# Nanobody substitutions against a winged helix-turn-helix domain

The surface covered by this nanobody is mostly helical, mixing histidines and charged side chains with hydrophobic patches. It belongs to a winged helix-turn-helix domain-containing protein from Erysipelotrichaceae.

Target sequence: MSILLDDKTKSVCANGRNAHLTPHEYGILAYLMSHPNRTFTAEEIYRNAWNEEPYECRPIISVHIRHIREKIEVNPSQPMYLDSFWGKGYRYNQY

Starting nanobody: DVQLQASGGGSVQAGGSLRLSCVASQNVFSLGAGGWYRQVPGSQRERVALIVDDDTDYAGSVEGRFTISRDNAKNSIYLQMNNLKPEDSAVYYCRAETERDYWGQGTQVTVSS

Predicted starting complex, target first:
Amino acid sequence: MSILLDDKTKSVCANGRNAHLTPHEYGILAYLMSHPNRTFTAEEIYRNAWNEEPYECRPIISVHIRHIREKIEVNPSQPMYLDSFWGKGYRYNQY
Amino acid sequence: DVQLQASGGGSVQAGGSLRLSCVASQNVFSLGAGGWYRQVPGSQRERVALIVDDDTDYAGSVEGRFTISRDNAKNSIYLQMNNLKPEDSAVYYCRAETERDYWGQGTQVTVSS
Repeated sequence: MSILLDDKTKSVCANGRNAHLTPHEYGILAYLMSHPNRTFTAEEIYRNAWNEEPYECRPIISVHIRHIREKIEVNPSQPMYLDSFWGKGYRYNQY
Repeated sequence: DVQLQASGGGSVQAGGSLRLSCVASQNVFSLGAGGWYRQVPGSQRERVALIVDDDTDYAGSVEGRFTISRDNAKNSIYLQMNNLKPEDSAVYYCRAETERDYWGQGTQVTVSS
């Protein structure tokens, strides 16, 4: 339970590491963390973080999720915090 | 089938500049991420720069010296490398990330002191 966001610097502290998040990485992670344990579709995430209607957004969201995992997860290929659900979307797990 | 071709490497003195190019056979850089990675023999390939939509991200060791860019009309990404250091010597690979990964064959950058 050691994920901390800093809106001023667009950074995250996770597992004793600090990392800078790009604007959309920050927007995605902040959105999911403010609604823990809820699954959101790629389209819902895009609409919130981009403030635009989605267009072919699934690969963009998938790539952003992958890059966020590389910054916050101990093992990005077996995520604990930022989970994917086949055919449903993504969820931030609060522990 | 998507193919990526990296070019623009070469030898340069420390403090010099190089511009790498990567051309994709299809429009993949606008549908996902473009990236530049580098590898020294015996080490893991490390991420240098990413561009996703209009966001960019850089390794701390190259921040302020390298700039990634994309030209969707040419299906290409670029890496402008300024103030090169001997530590930047490596094979540089471009990557396209969609739901699948595509890698270029690499281009050698050698920076002599």

Numbering runs sequentially along each chain, without an antibody scheme. All structures and effects come from comparing computed complexes, and none is measured. Each mutant is built from and judged against the reference, the best design so far.

## L31F

Binder Leu31, in CDR1, grazes target Glu56, Pro59 and Ile60. Under L31F, the predicted interface becomes neither stronger nor weaker, so the reference stays. The ring only brushes target Pro59 and Ile60.

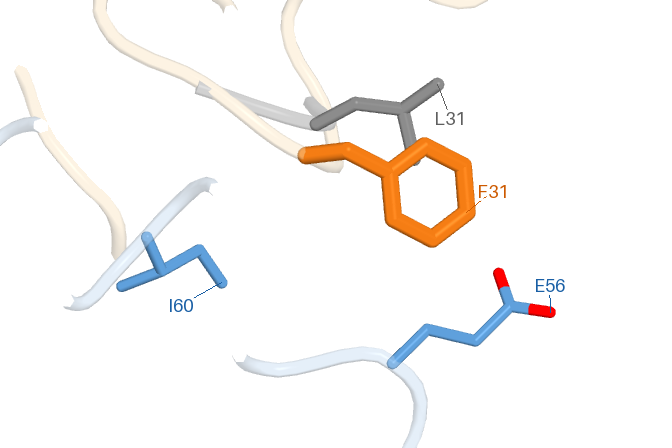
L31F is shown with the old side chain gray, the new one orange, and target Glu56 and Ile60 blue. Dashes in these pictures mark polar contacts in a single prediction; the discussion ignores those that don't recur across predictions.

## A33V and D57G

Binder Ala33 (CDR1) lightly touches target Val63 and His67. Binder Asp57 (CDR2) rests against target Thr22, near Glu25, and forms a salt bridge with Lys71. In the prediction, the pair appears to compromise binding severely. No reliable pose emerges, and the two effects cannot be separated.

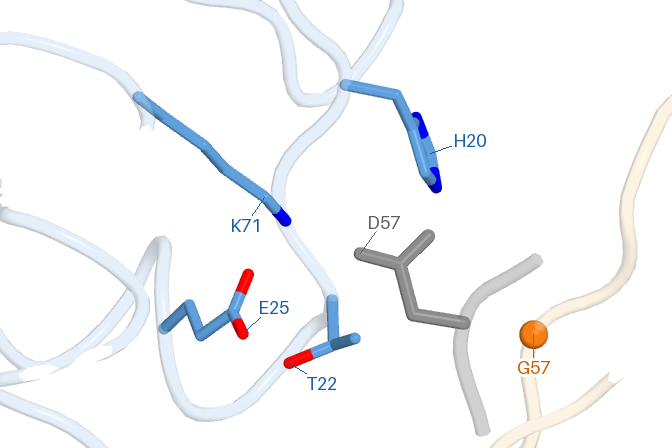
D57G is shown with target His20, Thr22, Glu25 and Lys71.

## D101P

Binder Asp101, in CDR3, forms a salt bridge with target Arg66. The D101P mutant loses predicted affinity. Its placement is uncertain, but proline removes the charge and may distort the loop.

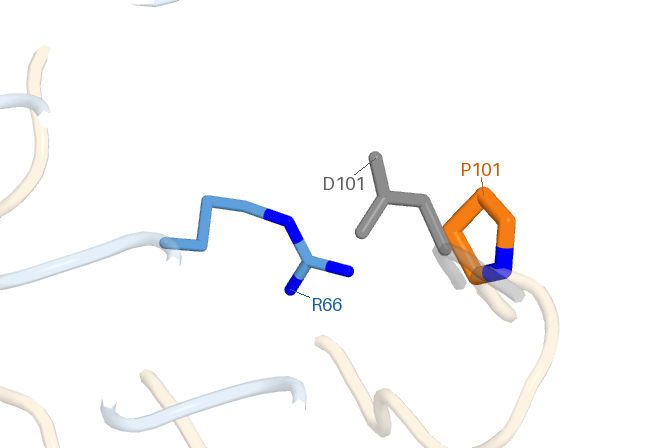
D101P is shown with target Arg66.

## A33R

Binder Ala33, beside target Val63 and His67, now changes alone. For A33R, computed binding is much lower. The complex is poorly defined, perhaps because a long, charged side chain has no room here.

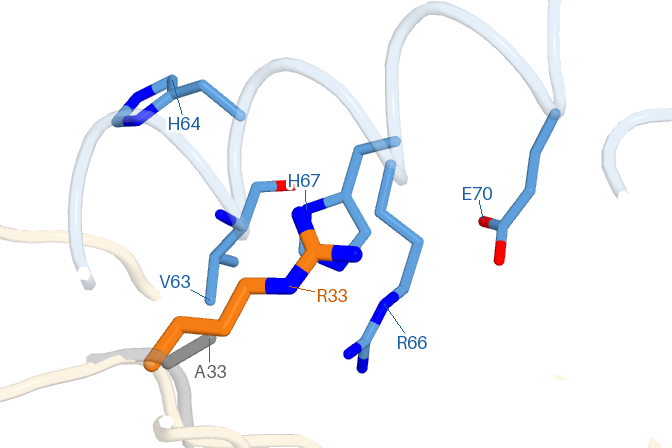
A33R is laid onto the reference pose, with target Val63, Arg66 and His67.

## D54E

Binder Asp54, in CDR2, has no consistent target contact. D54E is expected to leave binding about as is. Glutamate keeps the charge and likewise finds no partner.

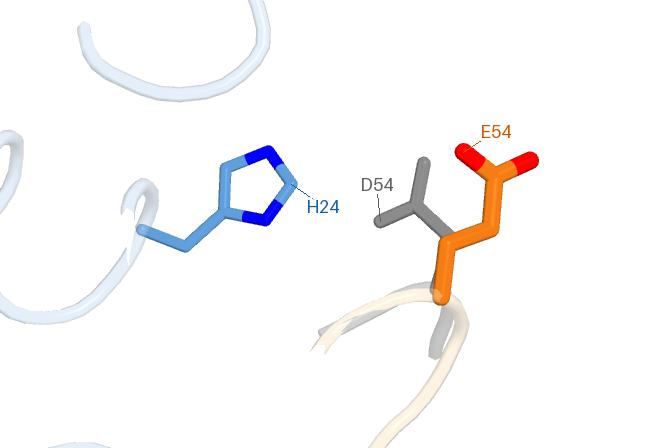
D54E is shown with target His24.

## A33F and D55H

Binder Ala33 skims target Val63 and His67, while binder Asp55 (CDR2) packs against and hydrogen-bonds to target Thr22 and His24, including the latter's backbone. Under these substitutions, the modelled interface becomes far weaker. No dependable pose results. Crowding, lost hydrogen bonds or both could be responsible.

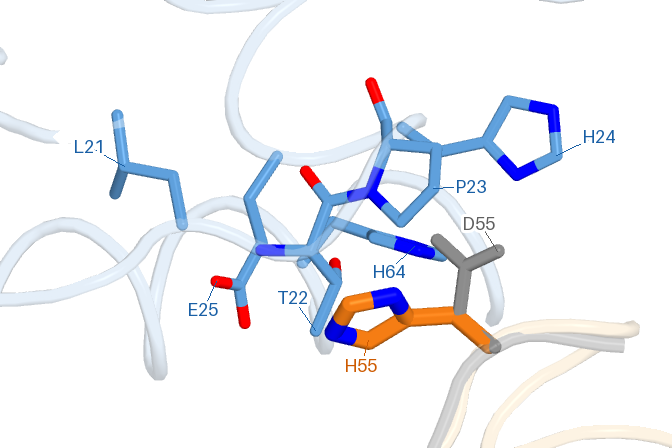
D55H is laid onto the reference pose, with target Thr22, Pro23 and His24.

## R95D

Binder Arg95, in CDR3, lies close to another positive charge, target Arg66. In the model, R95D appears to compromise binding badly. Although opposite charges ought to attract, the binder has no clear placement. Position 95 may need length or positive charge to support the binder's own acidic loop.

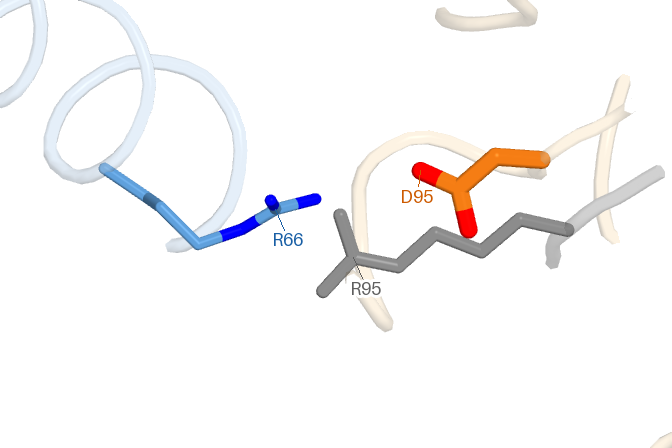
R95D is shown with target Arg66.

## E97I

Binder Glu97 (CDR3) forms a salt bridge with target Arg66 and meets His67 through packing and a hydrogen bond. The E97I mutant loses much of its predicted affinity. It cannot be placed reliably, probably because isoleucine supplies neither polar interaction.

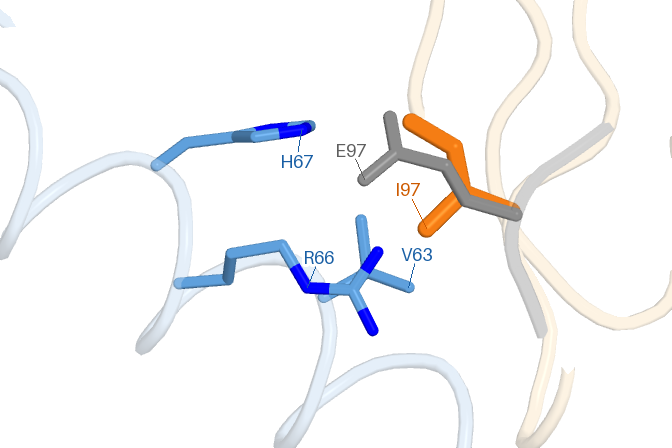
E97I is laid onto the reference pose, with target Val63, Arg66 and His67.

## D53K

Binder Asp53, in CDR2, hydrogen-bonds to target Trp50. For D53K, predicted binding is much higher, and this mutant replaces the starting design as the reference.

Lys53 hydrogen-bonds to target Tyr46 and lies against Tyr46, Trp50 and Ile60, while binder Asp54 takes over the bond to Trp50. Lysine is a hydrocarbon chain with a charged tip, so it plausibly covers a hydrophobic patch that aspartate cannot.

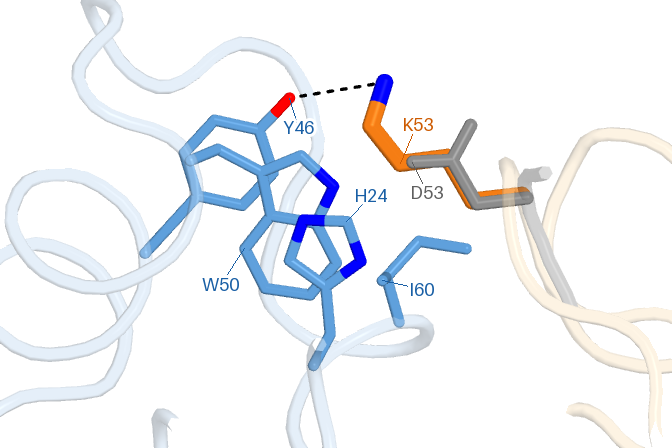
D53K is shown with target Tyr46, Trp50 and Ile60.

## D57S

Binder Asp57 touches target Thr22 and pairs with Lys71, near the like charge of Glu25. D57S is expected to weaken binding. Serine merely grazes Thr22, suggesting that the salt bridge and packing outweigh any repulsion.

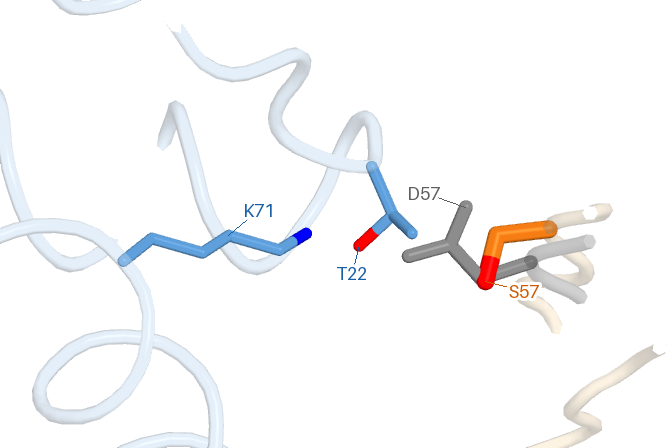
D57S is shown with target Thr22 and Lys71.

## R95K

Binder Arg95 neighbours target Arg66. Under R95K, the computed interface becomes stronger, and Lys95 joins the reference. The like charges remain close, so the contacts do not explain the gain.

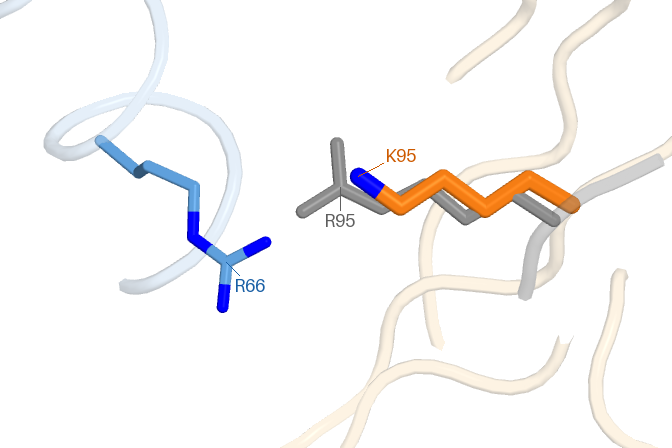
R95K is shown with target Arg66.

## D101Q

Binder Asp101 pairs with the charge of target Arg66. In the prediction, D101Q appears to compromise binding. Glutamine still touches Arg66 but forms no salt bridge, the likely cause. Binder Thr98 and Glu99 gain contact with target Pro59, while binder Lys53 loses its packing against target Ile60.

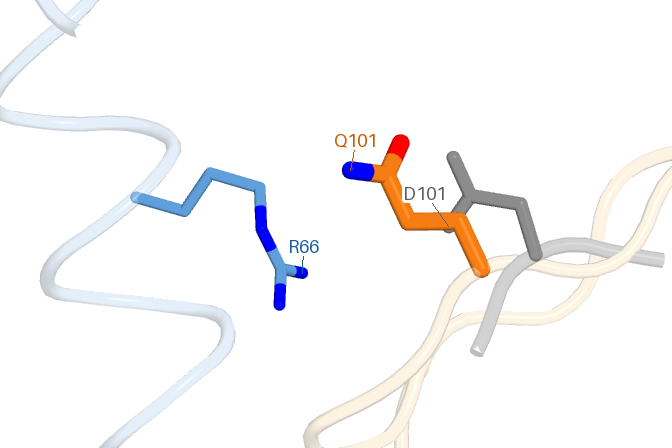
D101Q is shown with target Arg66.

## D55Y and D57H

Binder Asp55 hydrogen-bonds to target Thr22 and His24, and binder Asp57 pairs with target Lys71. The double mutant suffers a large loss of predicted affinity. Its pose is unresolved, plausibly because two rings cannot reproduce the bonds of two small acids.

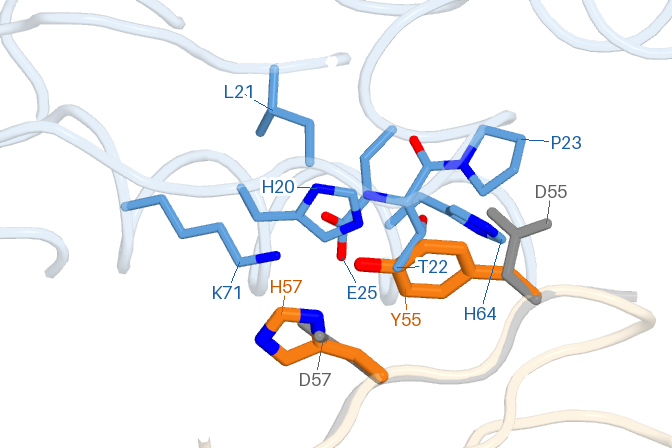
D55Y and D57H are laid onto the reference pose, with target Thr22, Glu25 and Lys71.

## D54G

In the current reference, binder Asp54 hydrogen-bonds to target Trp50. For D54G, modelled binding is lower. That bond disappears and glycine may loosen the loop, which new packing of binder Glu99 against target Pro59 apparently cannot offset.

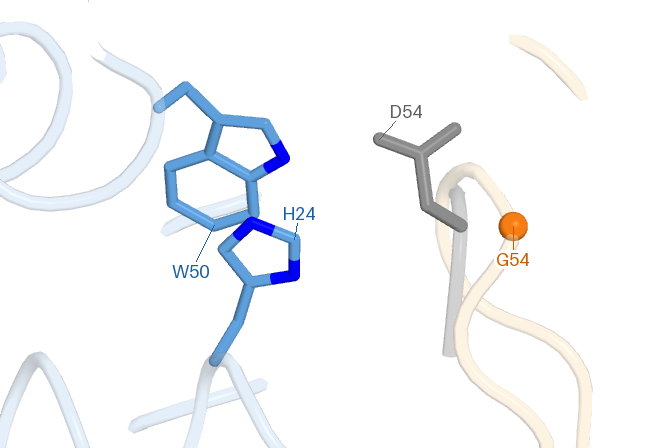
D54G is shown with target His24 and Trp50.

## T98Y

Binder Thr98, in CDR3, just reaches target Val63. T98Y is expected to improve binding and enters the reference. Tyr98 rests against target Pro59, and the favorable packing of aromatic rings with proline probably explains the gain.

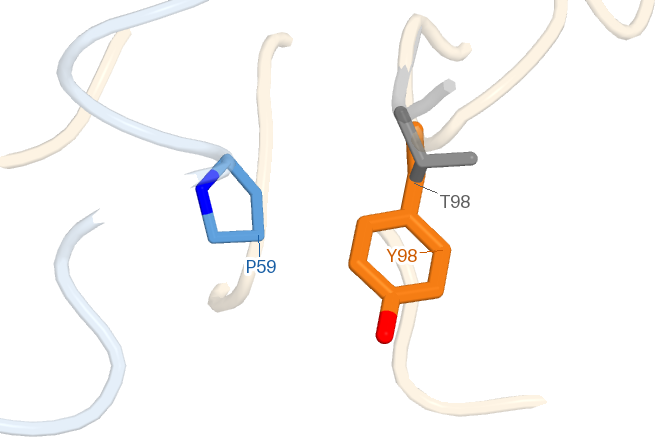
T98Y is shown with target Pro59.

## K53D and Y98T

Binder Lys53 covers target Tyr46, Trp50 and Ile60, and binder Tyr98 covers target Pro59. Under the two reversions, the predicted interface becomes far weaker. Both patches lose their packing, Asp53 reclaims target Trp50 from binder Asp54, and binder Ala33 no longer packs against target Val63. This agrees with the earlier single substitutions.

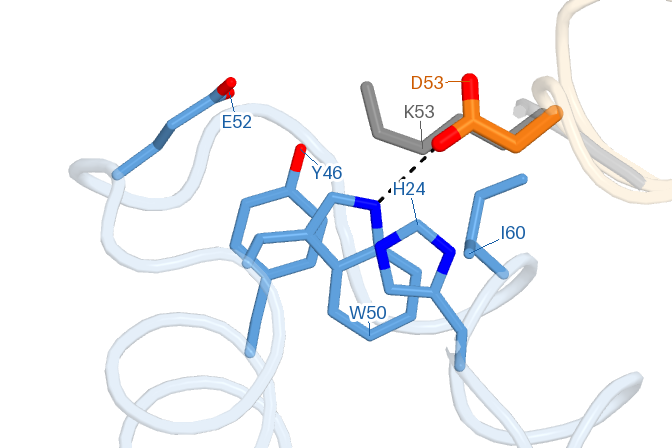
K53D is shown with target Tyr46, Trp50 and Ile60.

## L50H

Binder Leu50, in CDR2, leans against target His67. In the model, L50H appears to compromise binding. Histidine keeps the packing, and both it and binder Arg47 gain hydrogen bonds to His67, so the contacts leave the loss unexplained.

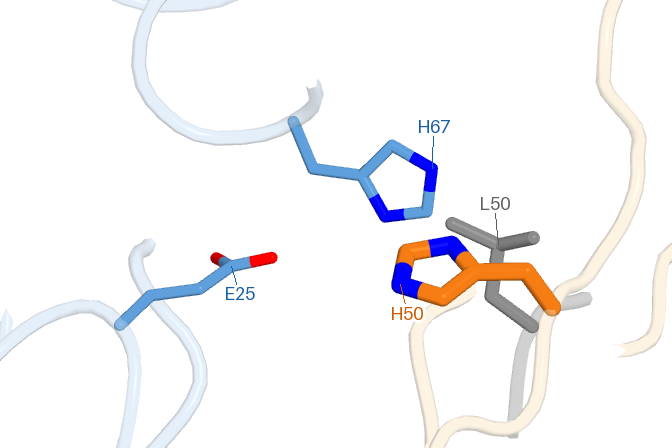
L50H is shown with target Glu25 and His67.

## L31W and L50Y

Binder Leu31 skims target Glu56, Pro59 and Ile60, while binder Leu50 contacts target His67. The double mutant gains predicted affinity and becomes the reference.

Trp31 lies against target Tyr55 and Glu56. Tyr50 packs against target Thr22 and His67 and hydrogen-bonds to Glu25 and Lys71, and binder Asp57 adds a bond to target His20. The larger rings' reach may explain the gain, but neither substitution is tested alone.

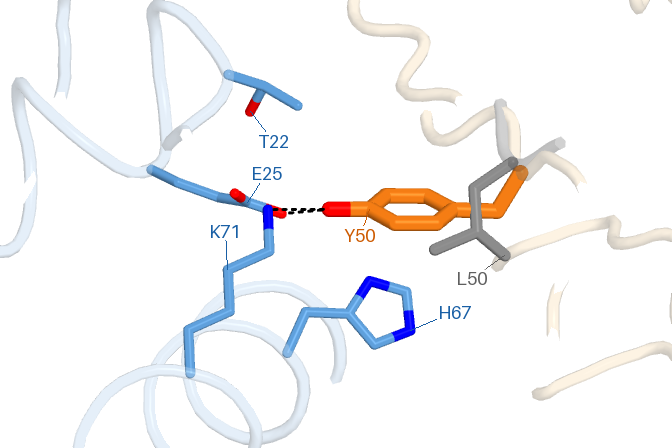
L50Y is shown with target Thr22, Glu25, His67 and Lys71.

## W31N and V52D

Binder Trp31 contacts target Tyr55 and Glu56, and binder Val52 (CDR2) sits against target Val63 and His64. Together, W31N and V52D are expected to weaken binding greatly. No trustworthy pose remains. Losing the ring, burying a charge or both may be the cause.

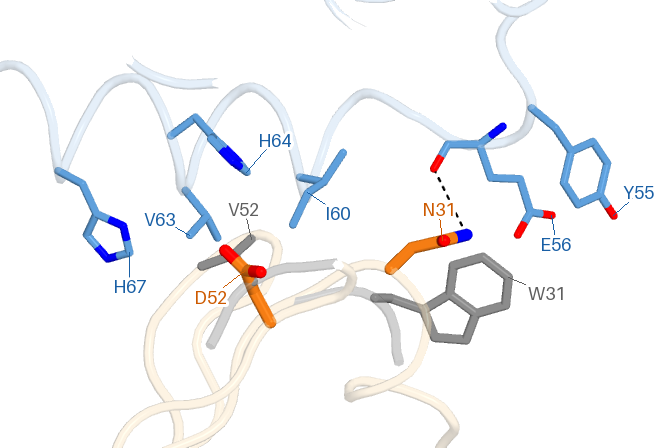
W31N and V52D are shown with target Tyr55, Glu56, Val63 and His64.

## The final design

The best design carries L31W, L50Y, D53K, R95K and T98Y. It is predicted to bind far better than the start, with a confidently modelled interface.

Final sequence: DVQLQASGGGSVQAGGSLRLSCVASQNVFSWGAGGWYRQVPGSQRERVAYIVKDDTDYAGSVEGRFTISRDNAKNSIYLQMNNLKPEDSAVYYCKAEYERDYWGQGTQVTVSS

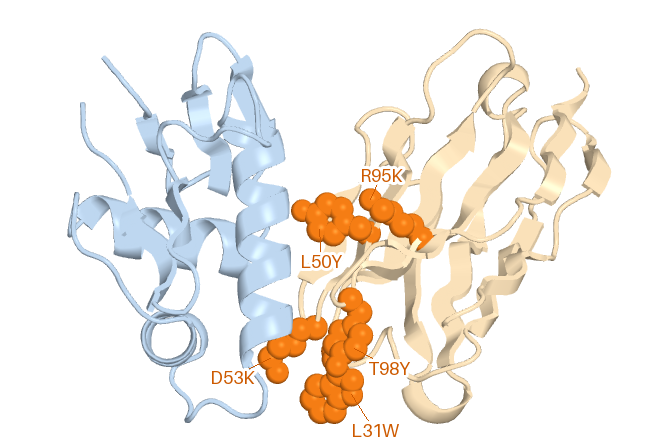
The final complex shows the target in pale blue and the binder in pale orange, with substituted side chains as orange spheres.

## What this target wants

The predictions favor a binder whose acidic residues meet the target's polar groups: Asp55 at target Thr22 and His24, Asp57 at Lys71, and Glu97 and Asp101 at Arg66. Framework Arg47 adds a salt bridge to target Glu70, though its importance is untested.

Around these anchors, they favor long or aromatic side chains. Binder Lys53 covers target Tyr46, Trp50 and Ile60, with binder Asp54 bonding to Trp50, and binder Tyr98 covers target Pro59. Binder Trp31 and Tyr50 are favored as a pair.

The predictions argue against removing the anchoring acids, enlarging binder Ala33 or putting histidine at binder position 50, and Val52 is probably best left hydrophobic. Binder position 95 favors lysine over arginine and disfavors aspartate, so a nearby like charge is not reason enough to reverse a charge.